Substitutions on a minibinder against a bacterial DNA methylase

Target, a DNA methylase from Pseudomonadaceae, possibly a single domain of it: MNKSISASDLGIHLKDADEGGLFKWFIASFLMGKRIQAEIAAQAYRVIVEKHGRDTPRKLGGCTHRQLVAMLGEAHYVRYDETTATRLLNLCKKLSDEYAGKIGQIQAASADRQTFEKRLLEFDGVGPKTLEIFMRDAAAVLY

Starting binder, a minibinder of 75 residues: QTEAERIYDRLMPVNVAFEKMSERRDELADRLGLPDDDPLVHTDAQDQAQGMAFLAERFSPEEIAIYYAAKGVDV

Computed backbone of the complex, before any changes:
């Protein structure tokens, strides 16, 4: 059986394309998209989203860079912590500015799945690995 | 602004430069399909040691310790 961490492993509810769940899964997928142990990325997700309550683009994007670096350090997510903190802020800002803070609005702006995936790749730090992880669980509820 | 904050502001951009170089190496290793034991595939410990060495070219051990403490990293 695969050893990847799923949305359900993190308690993320995606049913009916729930926007809160989609955002949380996008953040988790982003954290898992680098050469970091999956358990460390999962812990970083839990610290940021669950412990510190940064579970929306507004709340997460309202953090300072130093706050995010400290949260990443709390989870022992220290490889790329400075860059990851910046990219999390950029991700939240772009989602808020261009898509009303909603993953579903990226889909609404996209004629098909291929276009949706291309738009996700336009986020700073979102590469093929992040996209693969995200779509693994999100494709079933979006398409 | 505290002395720790000034040190953080001076060291952070240099560490970011290291992070970007390290990320490029990882991307290349992924593109080439390199196994985990390849010399280009770094563990977290190897990456941290190289990052500290990179900072040590410009900053004292005391400054580096303050920087890591300011961002919540055990050193």
């Amino acid at each position: 059986m695969n050893k990847s961490i799923s949305a359900s492993d993190l308690g993320i509810h995606l049913k009916d394309a729930d926007e809160g769940g989609l955002f949380k899964w996008f953040i988790a997928s982003f954290l898992m998209g680098k050469r970091i142990q999956a358990e460390i990325a999962a812990q970083a997700y839990r610290v940021i989203v669950e412990k510190h309550g940064r579970d929306t683009p507004r709340k997460l994007g309202g953090c300072t860079h130093r706050q995010l670096v400290a949260m990443l350090g709390e989870a022992h997510y220290v490889r790329y912590d400075e860059t990851t903190a910046t990219r999390l802020l950029n991700l939240c800002k772009k989602l808020s500015d261009e898509y009303a803070g909603k993953i579903g609005q990226i889909q609404a702006a996209s004629a098909d799945r291929q276009t949706f995936e291309k738009r996700l790749l336009e986020f700073d730090g979102v590469g093929p690995k992040t996209l693969e992880i995200f779509m693994r669980d999100a494709a079933a509820v979006l398409y | 602004q505290t002395e720790a904050e000034r040190i953080y502001d001076r060291l952070m951009p240099v560490n970011v430069a290291f992070e970007k170089m390290s990320e490029r190496r990882d991307e290349l290793a992924d593109r080439l399909g390199l196994p985990d034991d390849d010399p280009l595939v770094h563990t977290d410990a190897q990456d941290q040691a190289q990052g500290m060495a990179f900072l040590a070219e410009r900053f004292s051990p005391e400054e580096i310790a303050i920087y890591y403490a300011a961002k919540g990293v055990d050193v």

DNA methylases transfer methyl groups onto DNA. The site on this one is strongly charged. The target's K34, R35, R66, R79 and R87 supply positive charge, D81 and E82 supply negative charge, and V69, V78 and Y80 offer places to pack. Most of the binder's contacts come from its helix 1, which runs past target E82 and Y80 towards R35. Helix 2 lies near target R79, while helix 3 and the loop after it reach V69, V78, D81 and E82.

The structures are predicted, and each effect on binding is likewise a computed estimate, taken from how a structure prediction model rates the interface; nothing here is measured. Each candidate carries one or more substitutions and is compared with the working design, the best so far. A useful exercise is to guess each outcome before reading it.

The first candidate is E5D+Y8F, both in helix 1. E5 sits near target R66 without a firm contact, while Y8 packs against R66 and hydrogen-bonds to target E82. Computed binding holds level, and the working design stays as it is. D5 now forms a salt bridge with R66, but F8, which has no hydroxyl, keeps only the packing. The gain and the loss may offset each other.

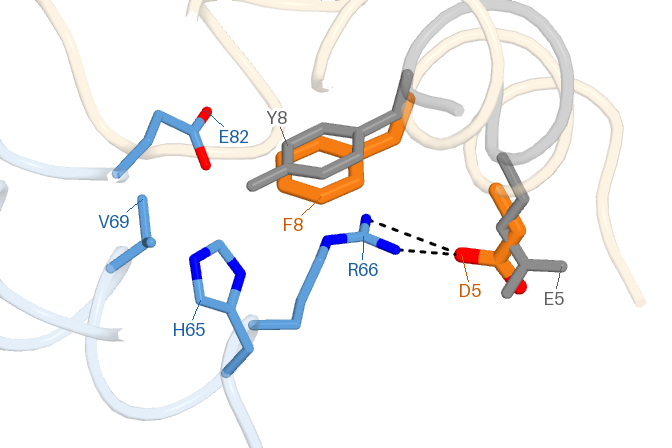
Close-up of Y8F and E5D, with old side chains in gray, new ones in orange, and target residues H65, R66, V69 and E82 in blue. Only one of the repeated predictions is pictured each time, with dashes for its possible hydrogen bonds; only those that persist from model to model count as bonds in the text.

Next comes V16K+D47E. V16, in helix 1, packs on target E82; D47, in helix 2, packs on target R79. Computed binding goes down, and neither substitution is kept. On paper the contacts look good: K16 packs on E82 and hydrogen-bonds to target T86, and E47 forms a salt bridge with R79. However, Y8 loses its hydrogen bond to E82, and E19 now sits close to that same acid. Crowding of like charge around E82 may be part of the cost.

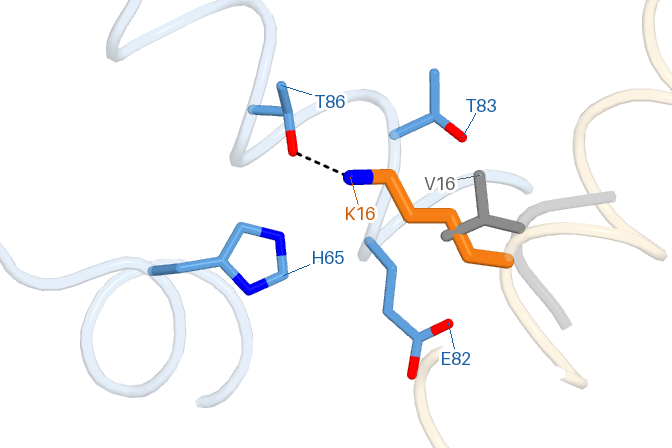
Close-up of V16K beside target residues H65, E82, T83 and T86.

The next candidate, E5D+V73I, brings back the substitution at position 5, this time without Y8F. V73, in the loop after helix 3, packs on target V78. Computed binding goes up, and both substitutions enter the working design. D5 again pairs with target R66, and I73 still packs on V78. Isoleucine is the larger greasy side chain, which probably helps, but the two effects are not separated.

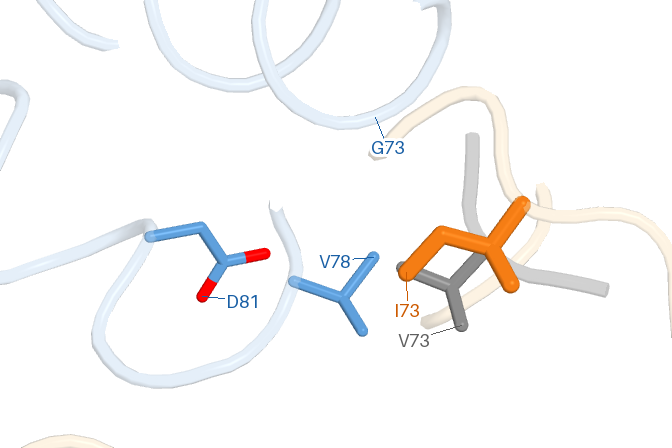
Close-up of V73I beside target residues G73, V78 and D81.

E19D+H42N+G72L follows. E19, in helix 1, is a busy residue: it packs on target Y80 and E82, and its side chain hydrogen-bonds to T83 and to the backbone of D81, E82 and T83, despite the like charge of D81. In the loops, the backbone of H42 hydrogen-bonds to target R79, and G72 only grazes target G73. Computed binding goes down sharply, and the working design is unchanged. The model no longer places the binder reliably, so there are no new contacts to interpret. Aspartate is shorter than glutamate and may not reach as far, but any of the three could be responsible.

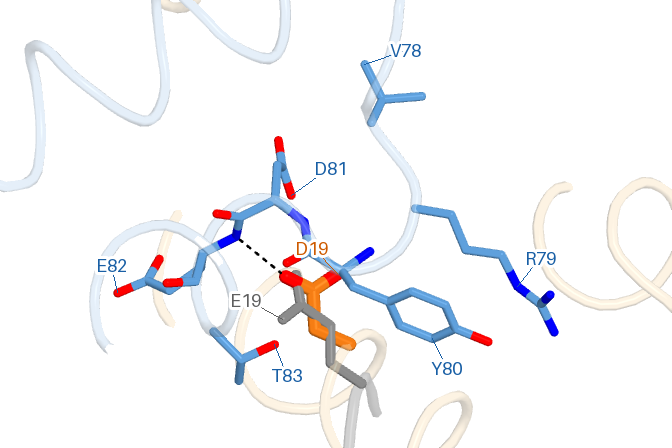
Close-up of E19D beside target residues V78, R79, Y80, D81, E82 and T83.

In S22A+D36P, S22 sits in helix 1, where it packs on target Y80 and hydrogen-bonds to it through both side chain and backbone. D36, in the following loop, forms a salt bridge with target R35. Computed binding goes down, and the candidate is set aside. A22 keeps only the backbone hydrogen bond, and P36 has no lasting contact. The likely reason is the loss of a hydroxyl and a negative charge, in shares that cannot be told apart.

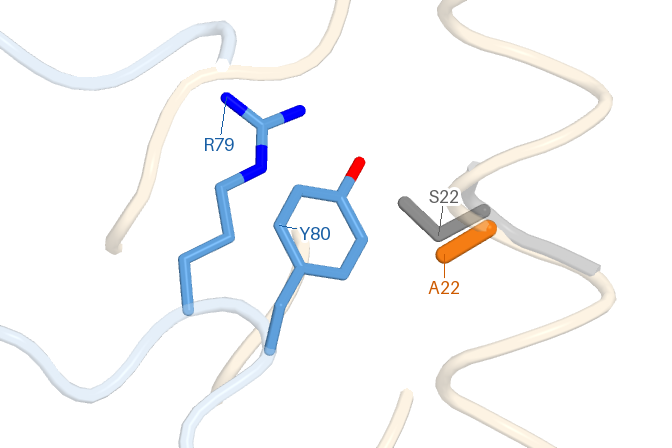
Close-up of S22A beside target residues R79 and Y80.

N15K+E19W+D26Q changes three positions in helix 1. N15 lies near target D81 and E82 without a firm contact, E19 has the contacts described above, and D26 packs on target R35, pairs with R79 and hydrogen-bonds to Y80. Computed binding drops a long way, and nothing is carried forward. K15 does gain salt bridges with D81 and E82. W19, though, only packs on R79 and Y80, and Q26 only packs on R35. Y8 and S22 also lose hydrogen bonds. The new charge pairs probably cannot make up for the polar contacts lost elsewhere.

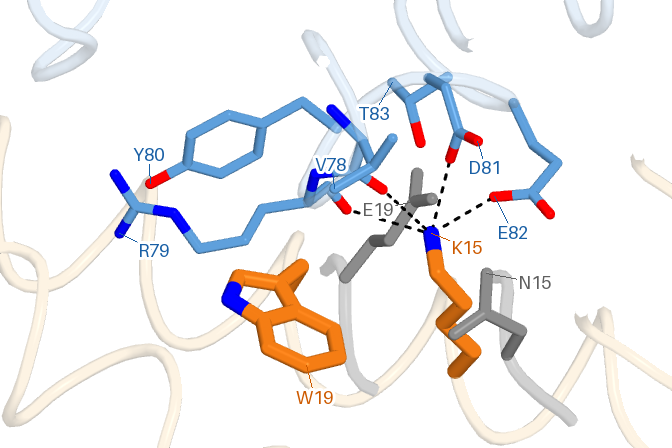
Close-up of E19W and N15K beside target residues V78, R79, Y80, D81, E82 and T83.

R25S+H42L removes a helix 1 arginine that sits close to target R79, and replaces the loop histidine whose backbone hydrogen-bonds to R79. Computed binding goes up, and the pair joins the working design. S25 makes no lasting contact and L42 only brushes R79, while the backbone of L34 gains a hydrogen bond to target R35. Relief of the repulsion between two arginines is a plausible cause, though H42L may contribute too.

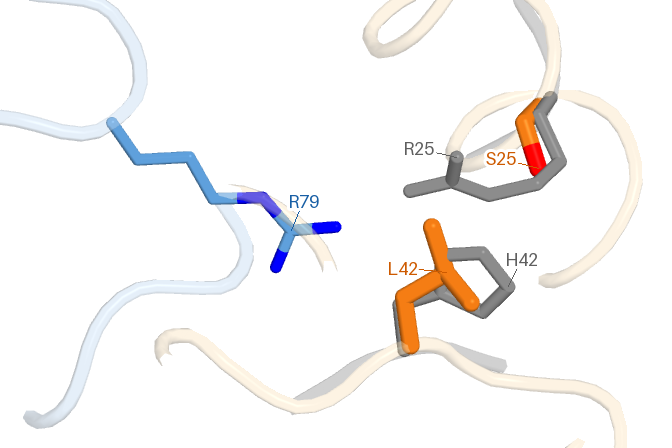
Close-up of H42L and R25S beside target residue R79.

Y67R+G72K works at the other end of the binder. Y67, in helix 3, hydrogen-bonds to target E82, and G72 lies loosely near target G73 and E74. Computed binding falls heavily, and the working design stands. R67 does form a salt bridge with E82, but K71 loses its own salt bridge to that residue, and I73 comes away from V78. Two positive side chains may be competing for one acid.

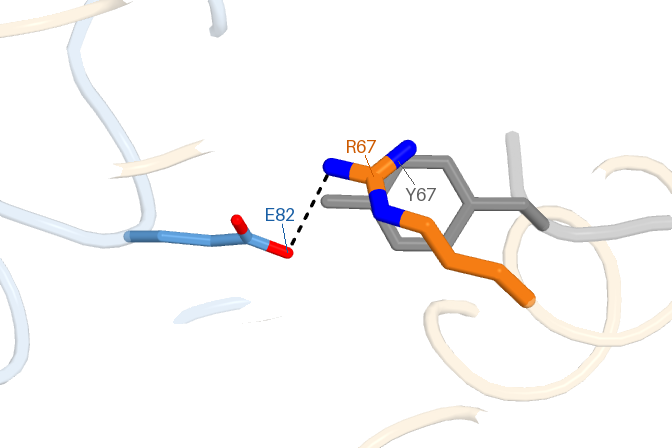
Close-up of Y67R beside target residue E82.

N15H+G51A+D74P touches helix 1, helix 2 and the tail loop. N15 is only near target D81 and E82, and neither G51 nor D74 has a lasting contact with the target. Computed binding goes up, and all three substitutions are kept. H15 lies near target V78, R79, D81 and E82 without gripping any of them, and A51 and P74 still touch nothing steadily. The contacts do not explain this gain.

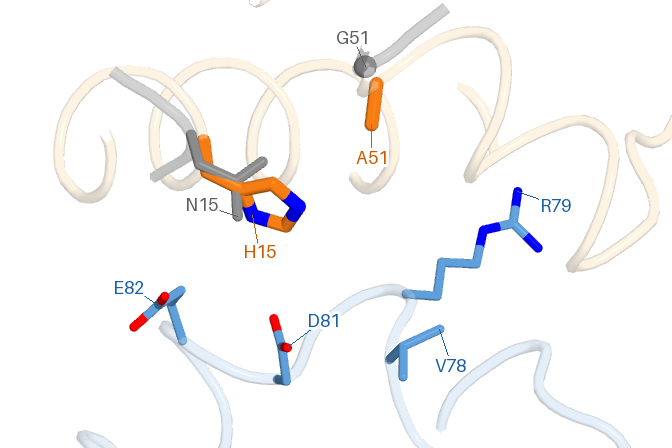
Close-up of N15H and G51A beside target residues V78, R79, D81 and E82.

L42M+D47F returns to the area around target R79. L42 barely reaches that arginine, whereas D47 now both packs on it and forms a salt bridge with it. Computed binding is essentially unchanged, so the working design keeps L42 and D47. The backbone of M42 hydrogen-bonds to R79, and F47 packs on it without a charge. S22 also regains its side-chain hydrogen bond to target Y80. These gains may balance the lost charge pair.

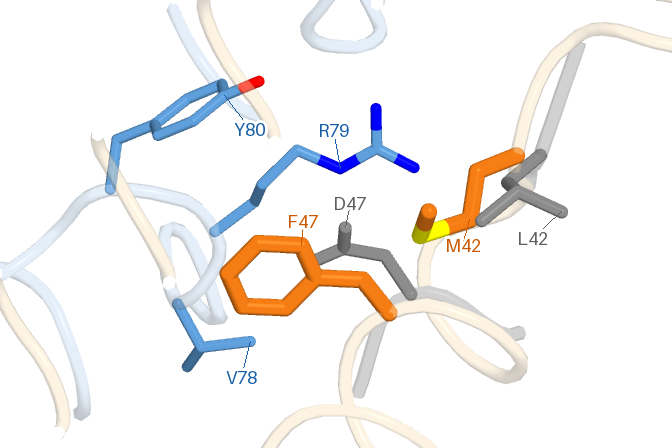
Close-up of D47F and L42M beside target residues V78, R79 and Y80.

Y8Q+D26Q+D44Q puts glutamine at three positions. Y8 and D26 have the contacts already described, and D44, in helix 2, lies loosely among target R35, I36, Q37, I40 and R79. Computed binding goes down by a large margin, and the candidate is dropped. Q8 keeps the hydrogen bond to E82 but not the packing on R66. Q26 still packs on R35 and hydrogen-bonds to Y80, but its salt bridge with R79 is gone. Q44 packs on R79. Losing two negative charges beside arginines is a likely part of the cost.

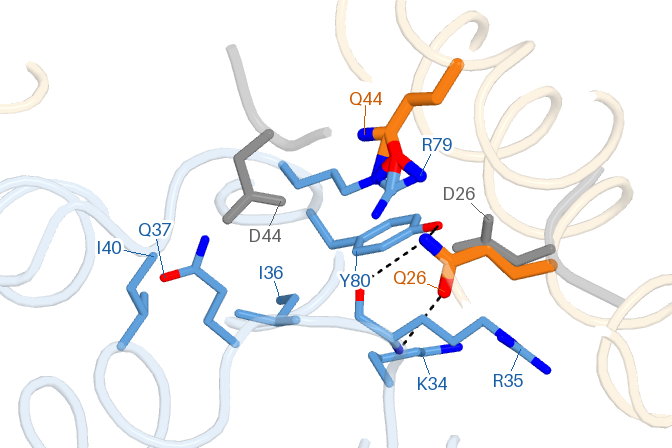
Close-up of D26Q and D44Q beside target residues K34, R35, I36, Q37, I40, R79 and Y80.

D5E+V16N+K71H alters the salt bridge to target R66, the valine packed on E82, and K71 of helix 3, which packs on target V69 and pairs with D81 and E82. Computed binding collapses, and the working design is retained. No dependable placement emerges, so the contacts cannot be compared. Histidine carries less positive charge than lysine under ordinary conditions, which may matter opposite two acids, but the three substitutions stay entangled.

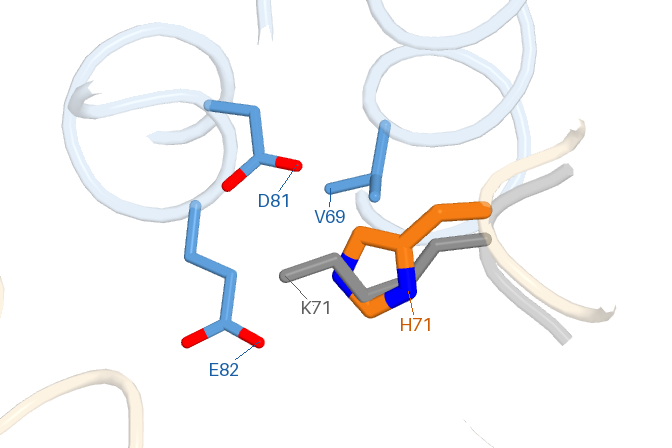
Close-up of K71H beside target residues V69, D81 and E82.

E23M+D44N removes two more acids. E23, in helix 1, forms salt bridges with target K34 and R87, packs on Y80 and hydrogen-bonds to it through its backbone; D44 is the loosely placed residue of helix 2. Computed binding goes down greatly, and neither substitution is kept. M23 packs on K34, Y80 and T83 but cannot pair with a positive charge, and N44 only brushes R79 and Y80. D47 also loses its hold on R79. Uncharged side chains probably suit this basic patch poorly.

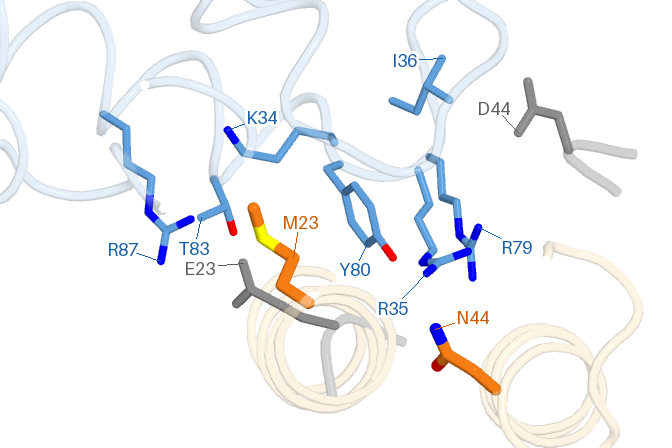
Close-up of E23M and D44N beside target residues K34, R35, I36, R79, Y80, T83 and R87.

V16H+E19M changes two neighbors on the same face of helix 1: the valine packed on target E82, and the glutamate bonded around T83. Computed binding again falls steeply, and the working design is kept. H16 packs on E82 and T83, but M19 packs only on R79. S22 and E23 lose their backbone hydrogen bonds to Y80. Methionine cannot replace glutamate's hydrogen bonds, which likely accounts for some of the drop.

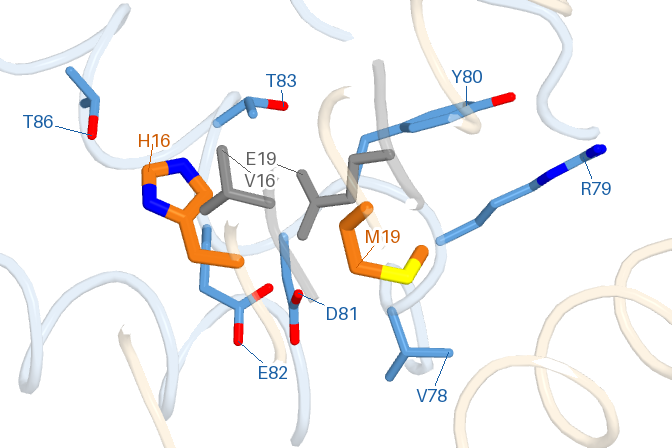
Close-up of E19M and V16H beside target residues V78, R79, Y80, D81, E82, T83 and T86.

D5R+G72D reverses the charge opposite target R66 and adds an acid at the loop glycine near target G73. Computed binding goes down, and the working design does not change. Neither R5 nor D72 has a lasting contact, and I73 leaves V78. Arginine facing arginine is the simplest explanation, although G72D may also play a part.

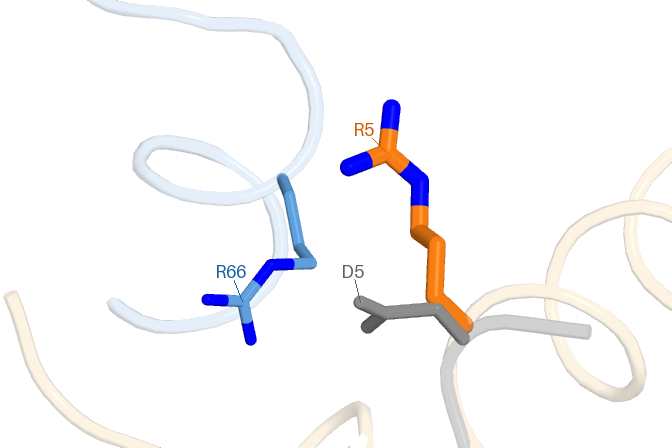
Close-up of D5R beside target residue R66.

M12Y+E19Q+K71V involves M12, a helix 1 residue packed on target E82, together with E19 and K71. Computed binding goes down by a wide margin, and none of the three is adopted. Y12 packs on target H65 and E82. Q19 still hydrogen-bonds widely, to D81 and to the backbone of R79, E82 and T83. V71 packs on V69 but has no charge to offer D81 and E82. That missing charge is a reasonable suspect, not a proven one.

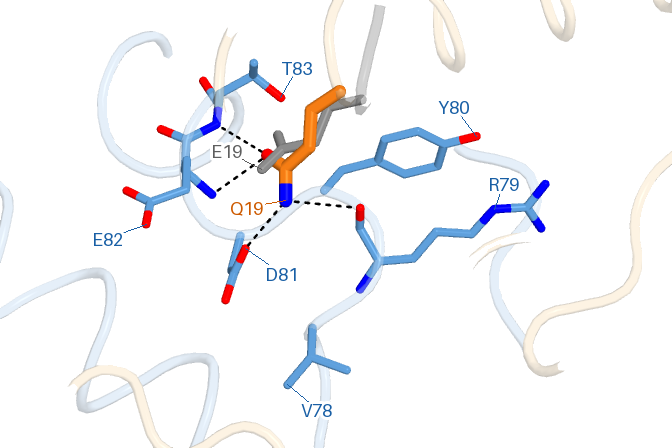
Close-up of E19Q beside target residues V78, R79, Y80, D81, E82 and T83.

E19K+K71N changes the same two key positions in another way. E19 brings its hydrogen bonds around T83, and K71 its salt bridges with D81 and E82. Computed binding sinks far below the working design, which stays put. The model finds no placement worth trusting. A lysine near D81 might sound attractive, but charge matching at one residue evidently does not rescue this pair, and K71N also gives up a positive charge.

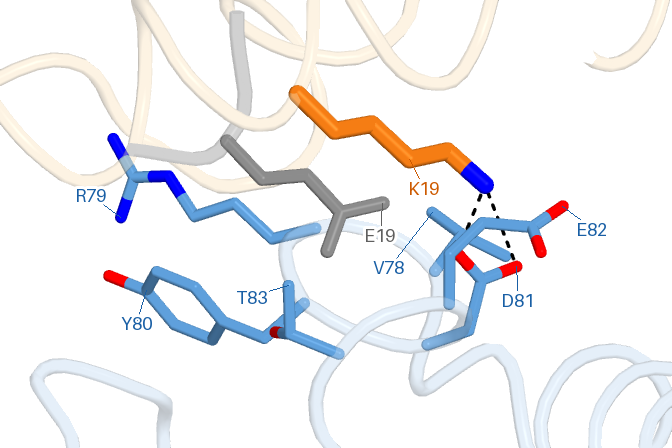
Close-up of E19K beside target residues V78, R79, Y80, D81, E82 and T83.

H15F+A70D adds a larger aromatic ring in helix 1 and an acid in helix 3. H15 hovers near target V78, R79, D81 and E82, and A70 barely meets target R66. Computed binding stays about where it was, and neither substitution is carried forward. F15 packs on E82, and D70 forms a salt bridge with R66. D5 already pairs with that arginine, so a second acid may add little.

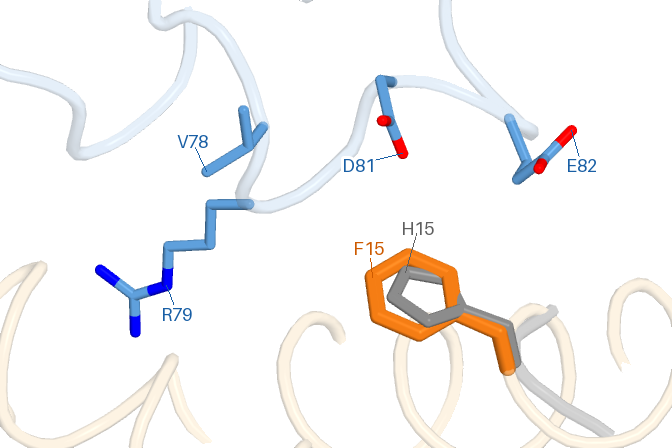
Close-up of H15F beside target residues V78, R79, D81 and E82.

The best design overall is therefore the working design that took in N15H+G51A+D74P. It differs from the start by E5D, N15H, R25S, H42L, G51A, V73I and D74P. Its computed binding is far above that of the starting binder, and its predicted interface is a confident one.

Best design: QTEADRIYDRLMPVHVAFEKMSERSDELADRLGLPDDDPLVLTDAQDQAQAMAFLAERFSPEEIAIYYAAKGIPV

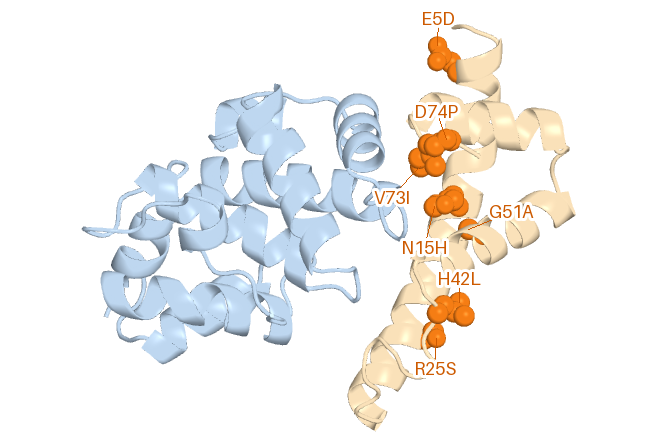
The whole complex, with the target in pale blue, the binder in pale orange, and side chains that differ from the start as orange spheres.

What does this target want from a binder? The predictions favor matching its charges while keeping a few well-connected residues intact. Position 19 favors glutamate: aspartate, tryptophan, methionine, glutamine and lysine all appear in candidates that fall far, though always with other substitutions. Position 71 favors lysine, facing target D81 and E82 and packing on V69; histidine, valine and asparagine all accompany large drops, again never alone.

Acids suit the basic parts of the site. The predictions favor D5 opposite R66, E23 near K34 and R87, and D26 near R35 and R79. D30 and D36 also pair with R35, though D30 is never varied. D47 pairs with R79 but looks more tolerant, since phenylalanine there, alongside L42M, costs nothing overall.

Smaller roles matter too. Position 8 seems to want an aromatic ring, position 16 a compact greasy side chain, position 22 a small polar one, and position 73 a greasy one against V78. Y67 is best left as tyrosine on present evidence. Position 15 accepts histidine or phenylalanine, and position 42 leucine or methionine.

As for what to avoid, the predictions speak against positive charge at positions 5 and 25, close to target arginines, and against replacing G72, since leucine, lysine and aspartate there all come with losses, each in mixed company. They also caution against chasing single contacts: K15, K16 and R67 each gain a bond to the target, yet each belongs to a candidate that does worse.